# Side-chain preferences of a nanobody against a Chitinophaga DUF2750 protein

A methionine on a helix, covered by aromatic rings of the starting nanobody, marked the modelled binding site on the DUF2750 domain-containing protein from Chitinophaga. Near it lay a second helix bearing glutamates, along with several strands and acidic loops.

Target sequence: MVNQNYKINQKEIDSLINSSPETRFEYAVKRIADWEKVWTIVDDAGNIGMLTDEAKNVIFPLWPFEEFAKLCCKDEFQRFKPLAIELSEFLENYLPDYEKKGYKFSVLPLPTGKGEIMEISMFKVALDSELDRIE

Starting nanobody (VHH): QWQLVESGGGLVQAGGSLRLSCTASGFDFSGNYMAWYRQTAGNEREWVAFILSSGTTYLAKSVKGRFTISRDNAKNTVYLQMNSLKPEDTAVYYCATPRYLGGGVGAYTYWGQGTPVTVSS

The predicted pose of the binder on its target:
């Protein structure tokens, strides 16, 4: 039996484009919990497209689907491409390392609007809450 | 200019309750999530609760079941109800919210001045 991969359609994308950062945060948490995959962006050398804020925090961008990440691979990020990370690997390897380094997350940033910015542990609690609900 | 002003801190006996308030101005309060952090002497600030503009709340494991966060968008105010207080809850409590950078990609945490809470045994 072959599981069908969910493919986000243009209607779903359009509904998120004009939504608030918090709406996109809640959407992203649910979809990441459902599909157990996190998307980010990387350059040709394998460097993740991290951002920095005025306080010099390092910010990791993440998306629930490739299509959203791809929308952001333009202008100064034109050389970046989407990268999938399995949720188990993200939780086991990425999260602990990034939390120790003091990084923050940007959840579902789009060309039309900023992503919700959170500490990693805040995102983890929201994700764990969703994972518990669906079990 | 942005402003976050915490109040409601004080001295309370273990097992007691306190309600903290944080009043905001200078930004669109109803469009931002709000968070409470705390800081003990010699340690980094740690978040204890946050609330989305939708009203959805999240609590740190150490306070879940004892603390409740709420907001009143009409008053630009976020609250932290702290029940069943323990000496370990002694800290300076800070209200915080993200301040977004131009272009929508980054943000930093904007902090209030803090309100001290002491829980005696």

All structures were computed, and the effect of each mutation was inferred from the predicted interface rather than measured. Each trial was compared with the parent sequence, meaning the best design up to that point. Residues were numbered sequentially along each chain, without an antibody numbering scheme.

## 1. L59N

The first mutation put asparagine in place of binder L59, a CDR2 residue that only grazed target V125. The change was computed to be neutral and was not kept. N59 made the same marginal contact, suggesting that the leucine had contributed little.

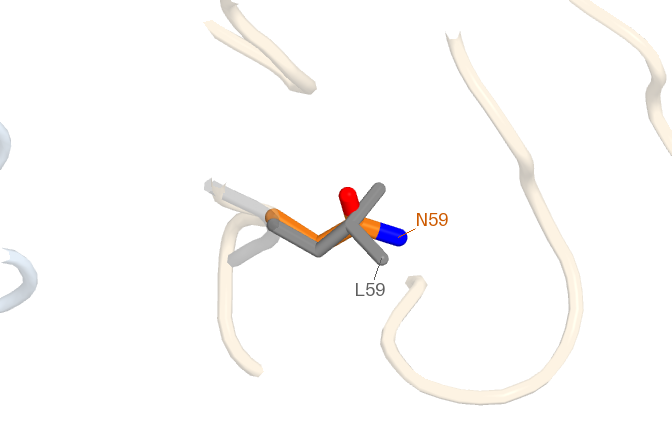
Close-up of L59N, with the old side chain gray and the new one orange; target residues, blue elsewhere, were too distant to be drawn. Here and below, any dashes link polar atoms that lie close in one sampled model; the text goes by what most predictions agree on, which may be fewer bonds.

## 2. F50G and V105I

Binder F50 in CDR2, which lay against target M122, became glycine, while V105 in CDR3, which touched target L51, became isoleucine. The pair was predicted to destabilize the complex severely and was discarded. No reliable binding geometry emerged. Removing a whole ring from the methionine seemed the likelier cause, but neither mutation was tested alone.

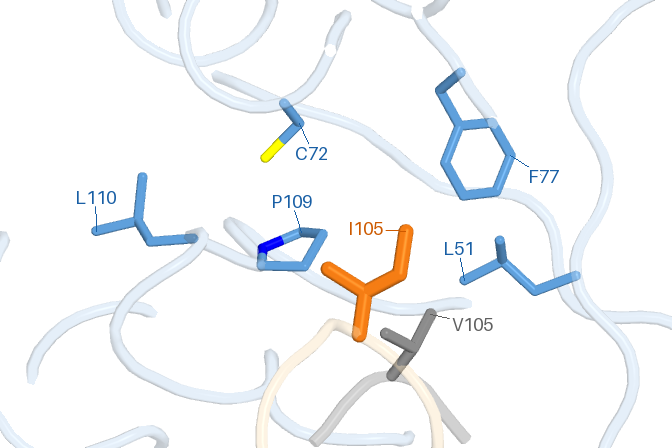
V105I with target L51, C72, F77, P109 and L110.

## 3. Y100H

Histidine replaced Y100 in CDR3, which contacted target K114 and I117 and hydrogen-bonded to E116. The modelled interaction stayed about as strong, and the tyrosine was retained. H100 had no consistent partner, and binder L101 lost touch with target E54. These contacts apparently mattered less than the structure implied.

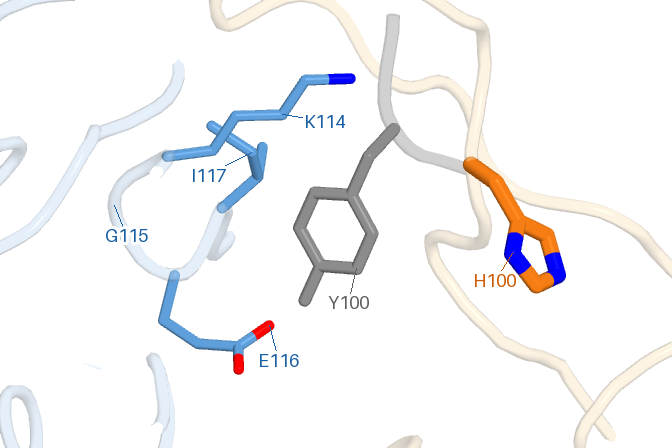
Y100H beside target K114, G115, E116 and I117.

## 4. Y33L

Binder Y33 in CDR1 was changed to leucine. The tyrosine rested on target E116, M118 and M122, hydrogen-bonded to the backbone of I117, and bonded through its own backbone to E22. This variant was predicted to bind much more weakly and was dropped. It could not be placed on the target with confidence, perhaps because leucine offers neither a flat ring nor a hydroxyl.

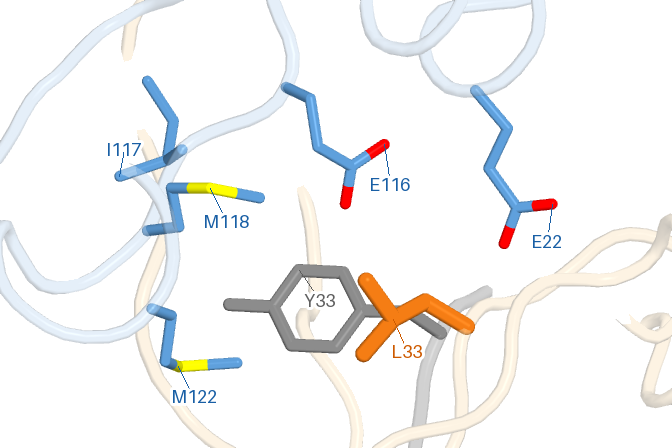
Y33L among target E22, E116, I117, M118 and M122.

## 5. G104S and A107N

Two small CDR3 residues were enlarged: G104, which shared a backbone hydrogen bond with target K114, and A107, which touched target I117. Together the mutations were expected to hurt, so the parent sequence stood. The binding geometry became uncertain. Serine may have restricted the loop, or asparagine may have fitted poorly against the nonpolar I117, but the effects could not be separated.

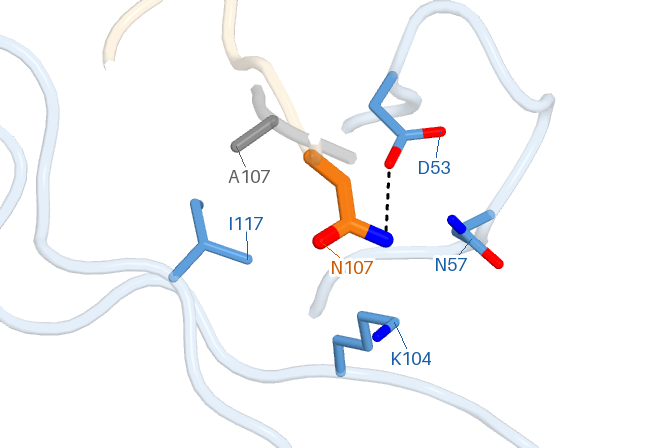
A107N with target D53, N57, K104 and I117.

## 6. N32R

Arginine was substituted for N32 in CDR1, which brushed target E22. Predicted binding was essentially unchanged, and the mutation was not carried forward. R32 formed no salt bridge with the glutamate, although binder L101 gained a backbone hydrogen bond to target K114. Simply placing an opposite charge nearby seemed insufficient.

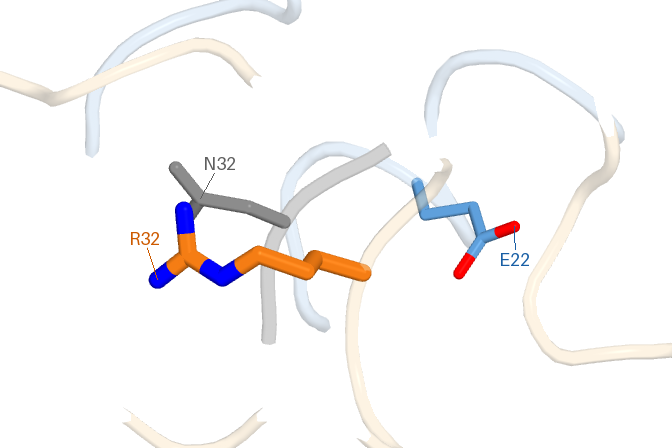
N32R near target E22.

## 7. Y33W

Tryptophan took the place of binder Y33, which sat on target E116, M118 and M122 and bonded to E22 and I117. The mutation was computed to be highly unfavorable and was rejected. No dependable arrangement of the complex was found. Taken with Y33L, this suggested that hydrophobic or aromatic character was not enough, and that tyrosine's dimensions or hydroxyl mattered.

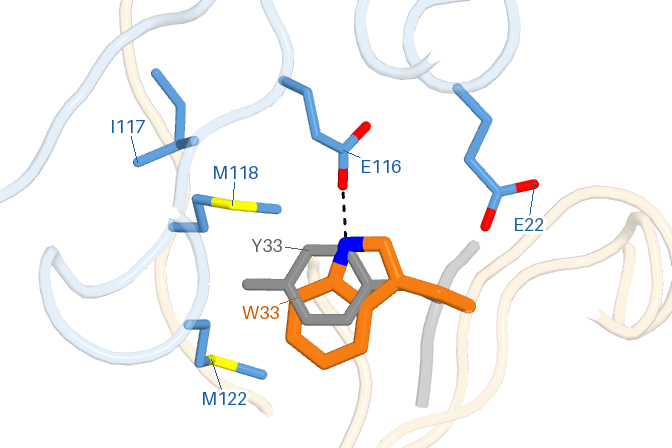
Y33W among target E22, E116, I117, M118 and M122.

## 8. L52N

Binder L52 in CDR2, which lay across E22, F25 and E26 of a target helix, became asparagine. The modelled interaction got far weaker, and leucine stayed. The nanobody's position was left unresolved. Asparagine is close to leucine in size, but its amide was probably a poor partner for the phenyl ring and the aliphatic stems of the glutamates.

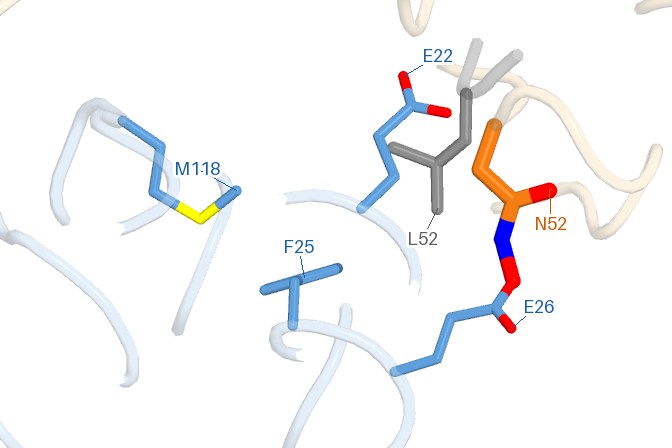
L52N with target E22, F25, E26 and M118.

## 9. S53G

Glycine replaced S53 in CDR2, which hydrogen-bonded to target E22 through both backbone and side chain. The mutation was predicted to stabilize the complex and entered the parent sequence. G53 kept the backbone bond, and the backbone of binder S54 gained one to E22 while that of binder Y33 lost its own. Glycine may have given the loop the room or flexibility to settle around the carboxylate.

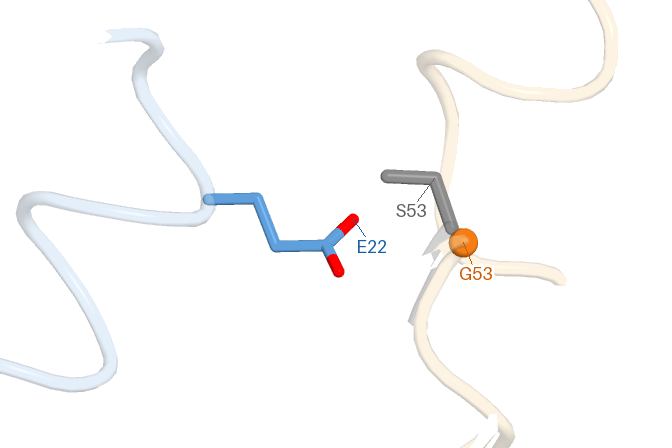
S53G beside target E22.

## 10. G53S and P98R

Binder G53, whose backbone bonded to target E22, reverted to serine, and P98 in CDR3, which scarcely reached target I117, became arginine. The combination was expected to hurt greatly and was set aside. It yielded no trustworthy geometry. The loss exceeded what undoing trial 9 would suggest, so the bulky arginine, or the loss of proline's rigidity, probably added to it.

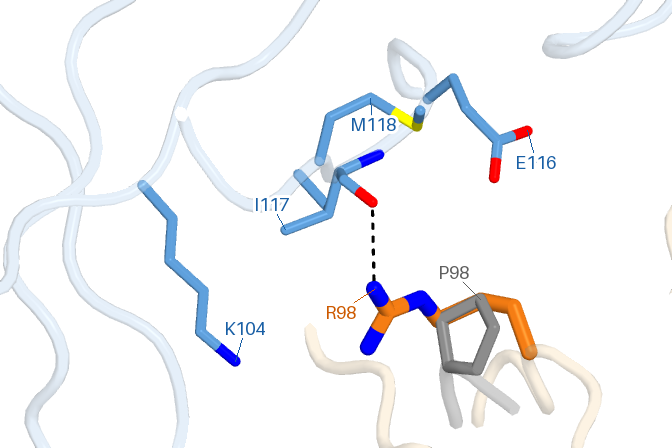
P98R with target K104, E116, I117 and M118.

## 11. Y108Q

Y108 in CDR3, in only glancing contact with target D53, was changed to glutamine. The variant was predicted to bind more tightly and became the parent sequence. Q108 settled against target A55. A slimmer, flexible polar side chain may have fitted this loop more easily than a ring.

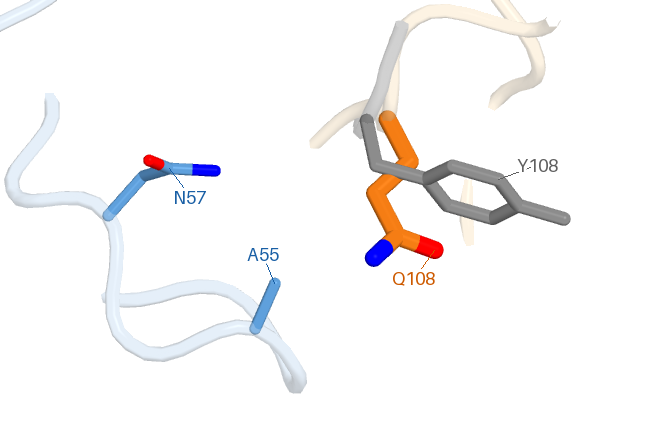
Y108Q near target A55 and N57.

## 12. L101E

Glutamate replaced L101 in CDR3, which leaned on target E54. The mutation was computed to be favorable and was kept. E101 lay against target D53 and E54, hydrogen-bonded to the E54 backbone, and bonded through its own backbone to K114. Binder Q108 also gained a hydrogen bond to target D53. These bonds presumably outweighed the repulsion between neighboring carboxylates.

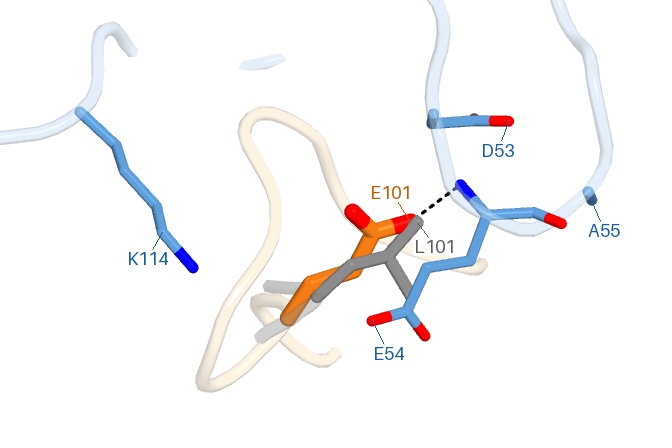
L101E with target D53, E54, A55 and K114.

## 13. G102D and V105R

In CDR3, G102, which skimmed target K114, became aspartate, and V105, which touched target L51, became arginine. The modelled interaction got stronger, and both mutations were carried forward. R105 preserved the L51 contact and added a salt bridge to target E76, whereas D102 remained at the fringe of K114. The salt bridge offered a plausible explanation, though the gain could be assigned only to the pair.

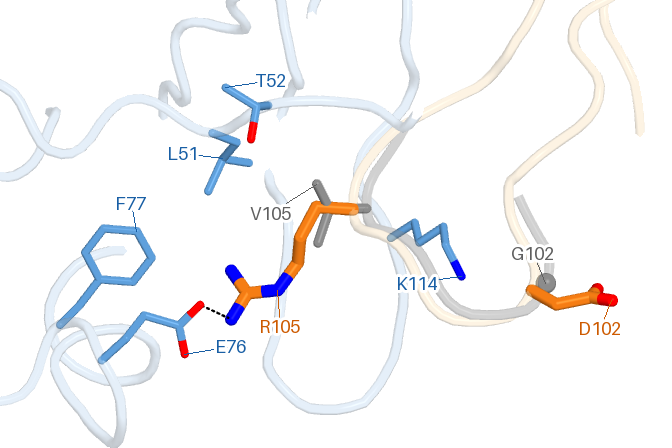
V105R and G102D with target L51, T52, E76, F77 and K114.

## 14. L52T

Binder L52, still spanning target E22, F25 and E26, was shortened to threonine. This was predicted to destabilize the complex greatly and was not adopted. T52 hydrogen-bonded to both glutamates but no longer touched F25, and the nanobody shifted. Binder Y33 and F50 now met F25, while Y33 lost target I117 and M118, and binder Y37 lost its bond to target E119. As with asparagine, a polar group seemed unable to replace leucine's nonpolar packing.

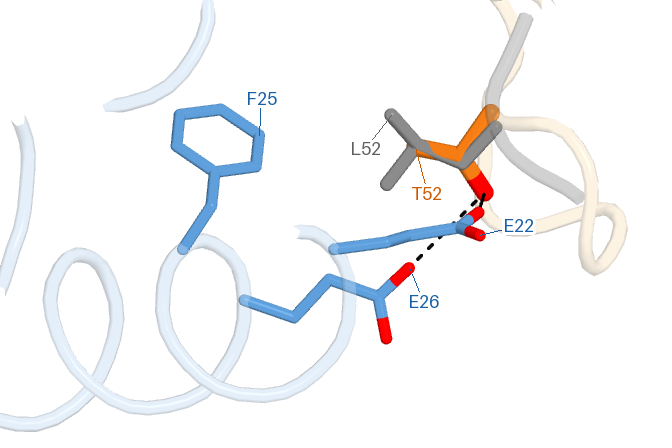
L52T with target E22, F25 and E26.

## 15. Y33N

Asparagine replaced binder Y33, which covered target E116, M118 and M122 and bonded to the I117 backbone. The variant was predicted to bind far more weakly, so tyrosine remained. Its placement on the target was uncertain. Asparagine can form hydrogen bonds but was probably too short, consistent with a need for both tyrosine's shape and its hydroxyl.

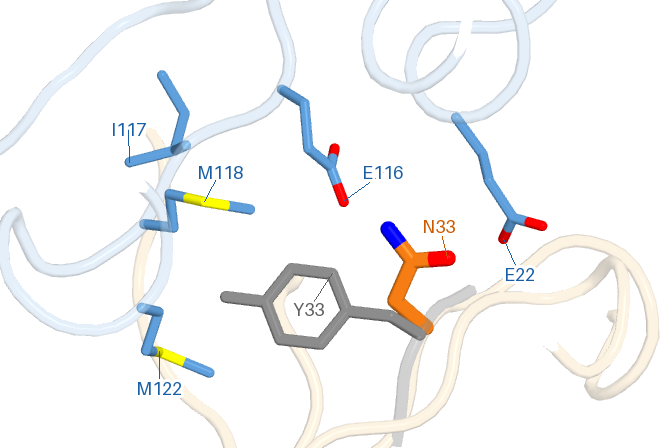
Y33N laid onto the pose of the parent sequence, with target E22, E116, I117, M118 and M122.

## 16. G53L

Leucine was introduced at binder G53, which held target E22 through its backbone. The mutation was computed to be strongly unfavorable and was discarded. L53 kept that bond, but backbone bonds from binder S54, G104 and A107 to target E22, K114 and K104, respectively, disappeared, while binder Y100 gained contact with K114. The order of glycine, then serine, then leucine suggested that bulk here disturbed the seating of the nanobody.

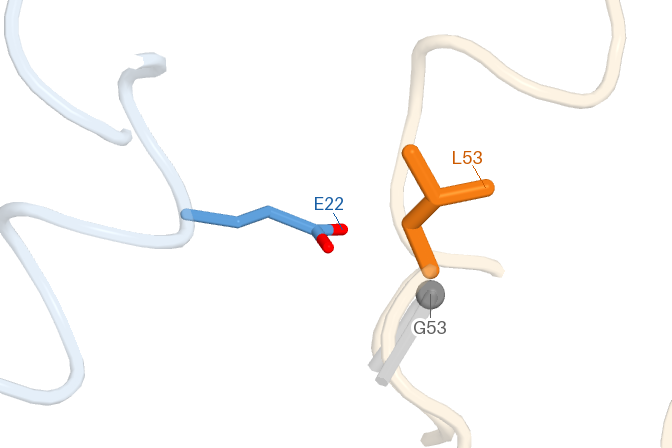
G53L beside target E22.

## The best design and what the target favored

The best design came from trial 13 and carried S53G, L101E, G102D, V105R and Y108Q. It was predicted to bind far more tightly than the starting nanobody, with a confidently modelled interface.

Final sequence: QWQLVESGGGLVQAGGSLRLSCTASGFDFSGNYMAWYRQTAGNEREWVAFILGSGTTYLAKSVKGRFTISRDNAKNTVYLQMNSLKPEDTAVYYCATPRYEDGGRGAQTYWGQGTPVTVSS

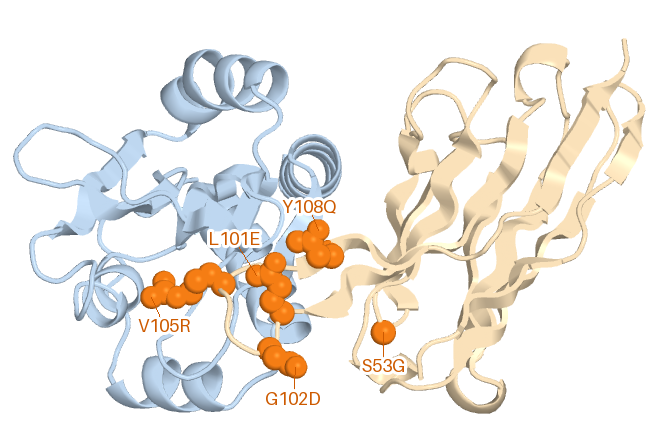
The final complex, with the target pale blue, the binder pale orange and the side chains that differ from the start shown as orange spheres.

The predictions favored a core of tyrosine at binder position 33, covering the target methionines and bonding to the I117 backbone, leucine at 52 against target F25, and glycine at 53 beside target E22. Phenylalanine at 50 probably belonged with them, although it was changed only in a pair. Binder Y37, W47, T56 and Y58 also contacted the target but were never varied.

In CDR3, the predictions favored polar side chains able to reach the target's loops: glutamate at 101, glutamine at 108, and arginine at 105 together with aspartate at 102. Positions 32, 59 and 100 were indifferent to the one substitution each received.

The changes to avoid, by the same predictions, were replacing Y33, making position 52 polar and adding bulk at 53. Enlarging G104 and A107 together was also disfavored, as probably was arginine at 98.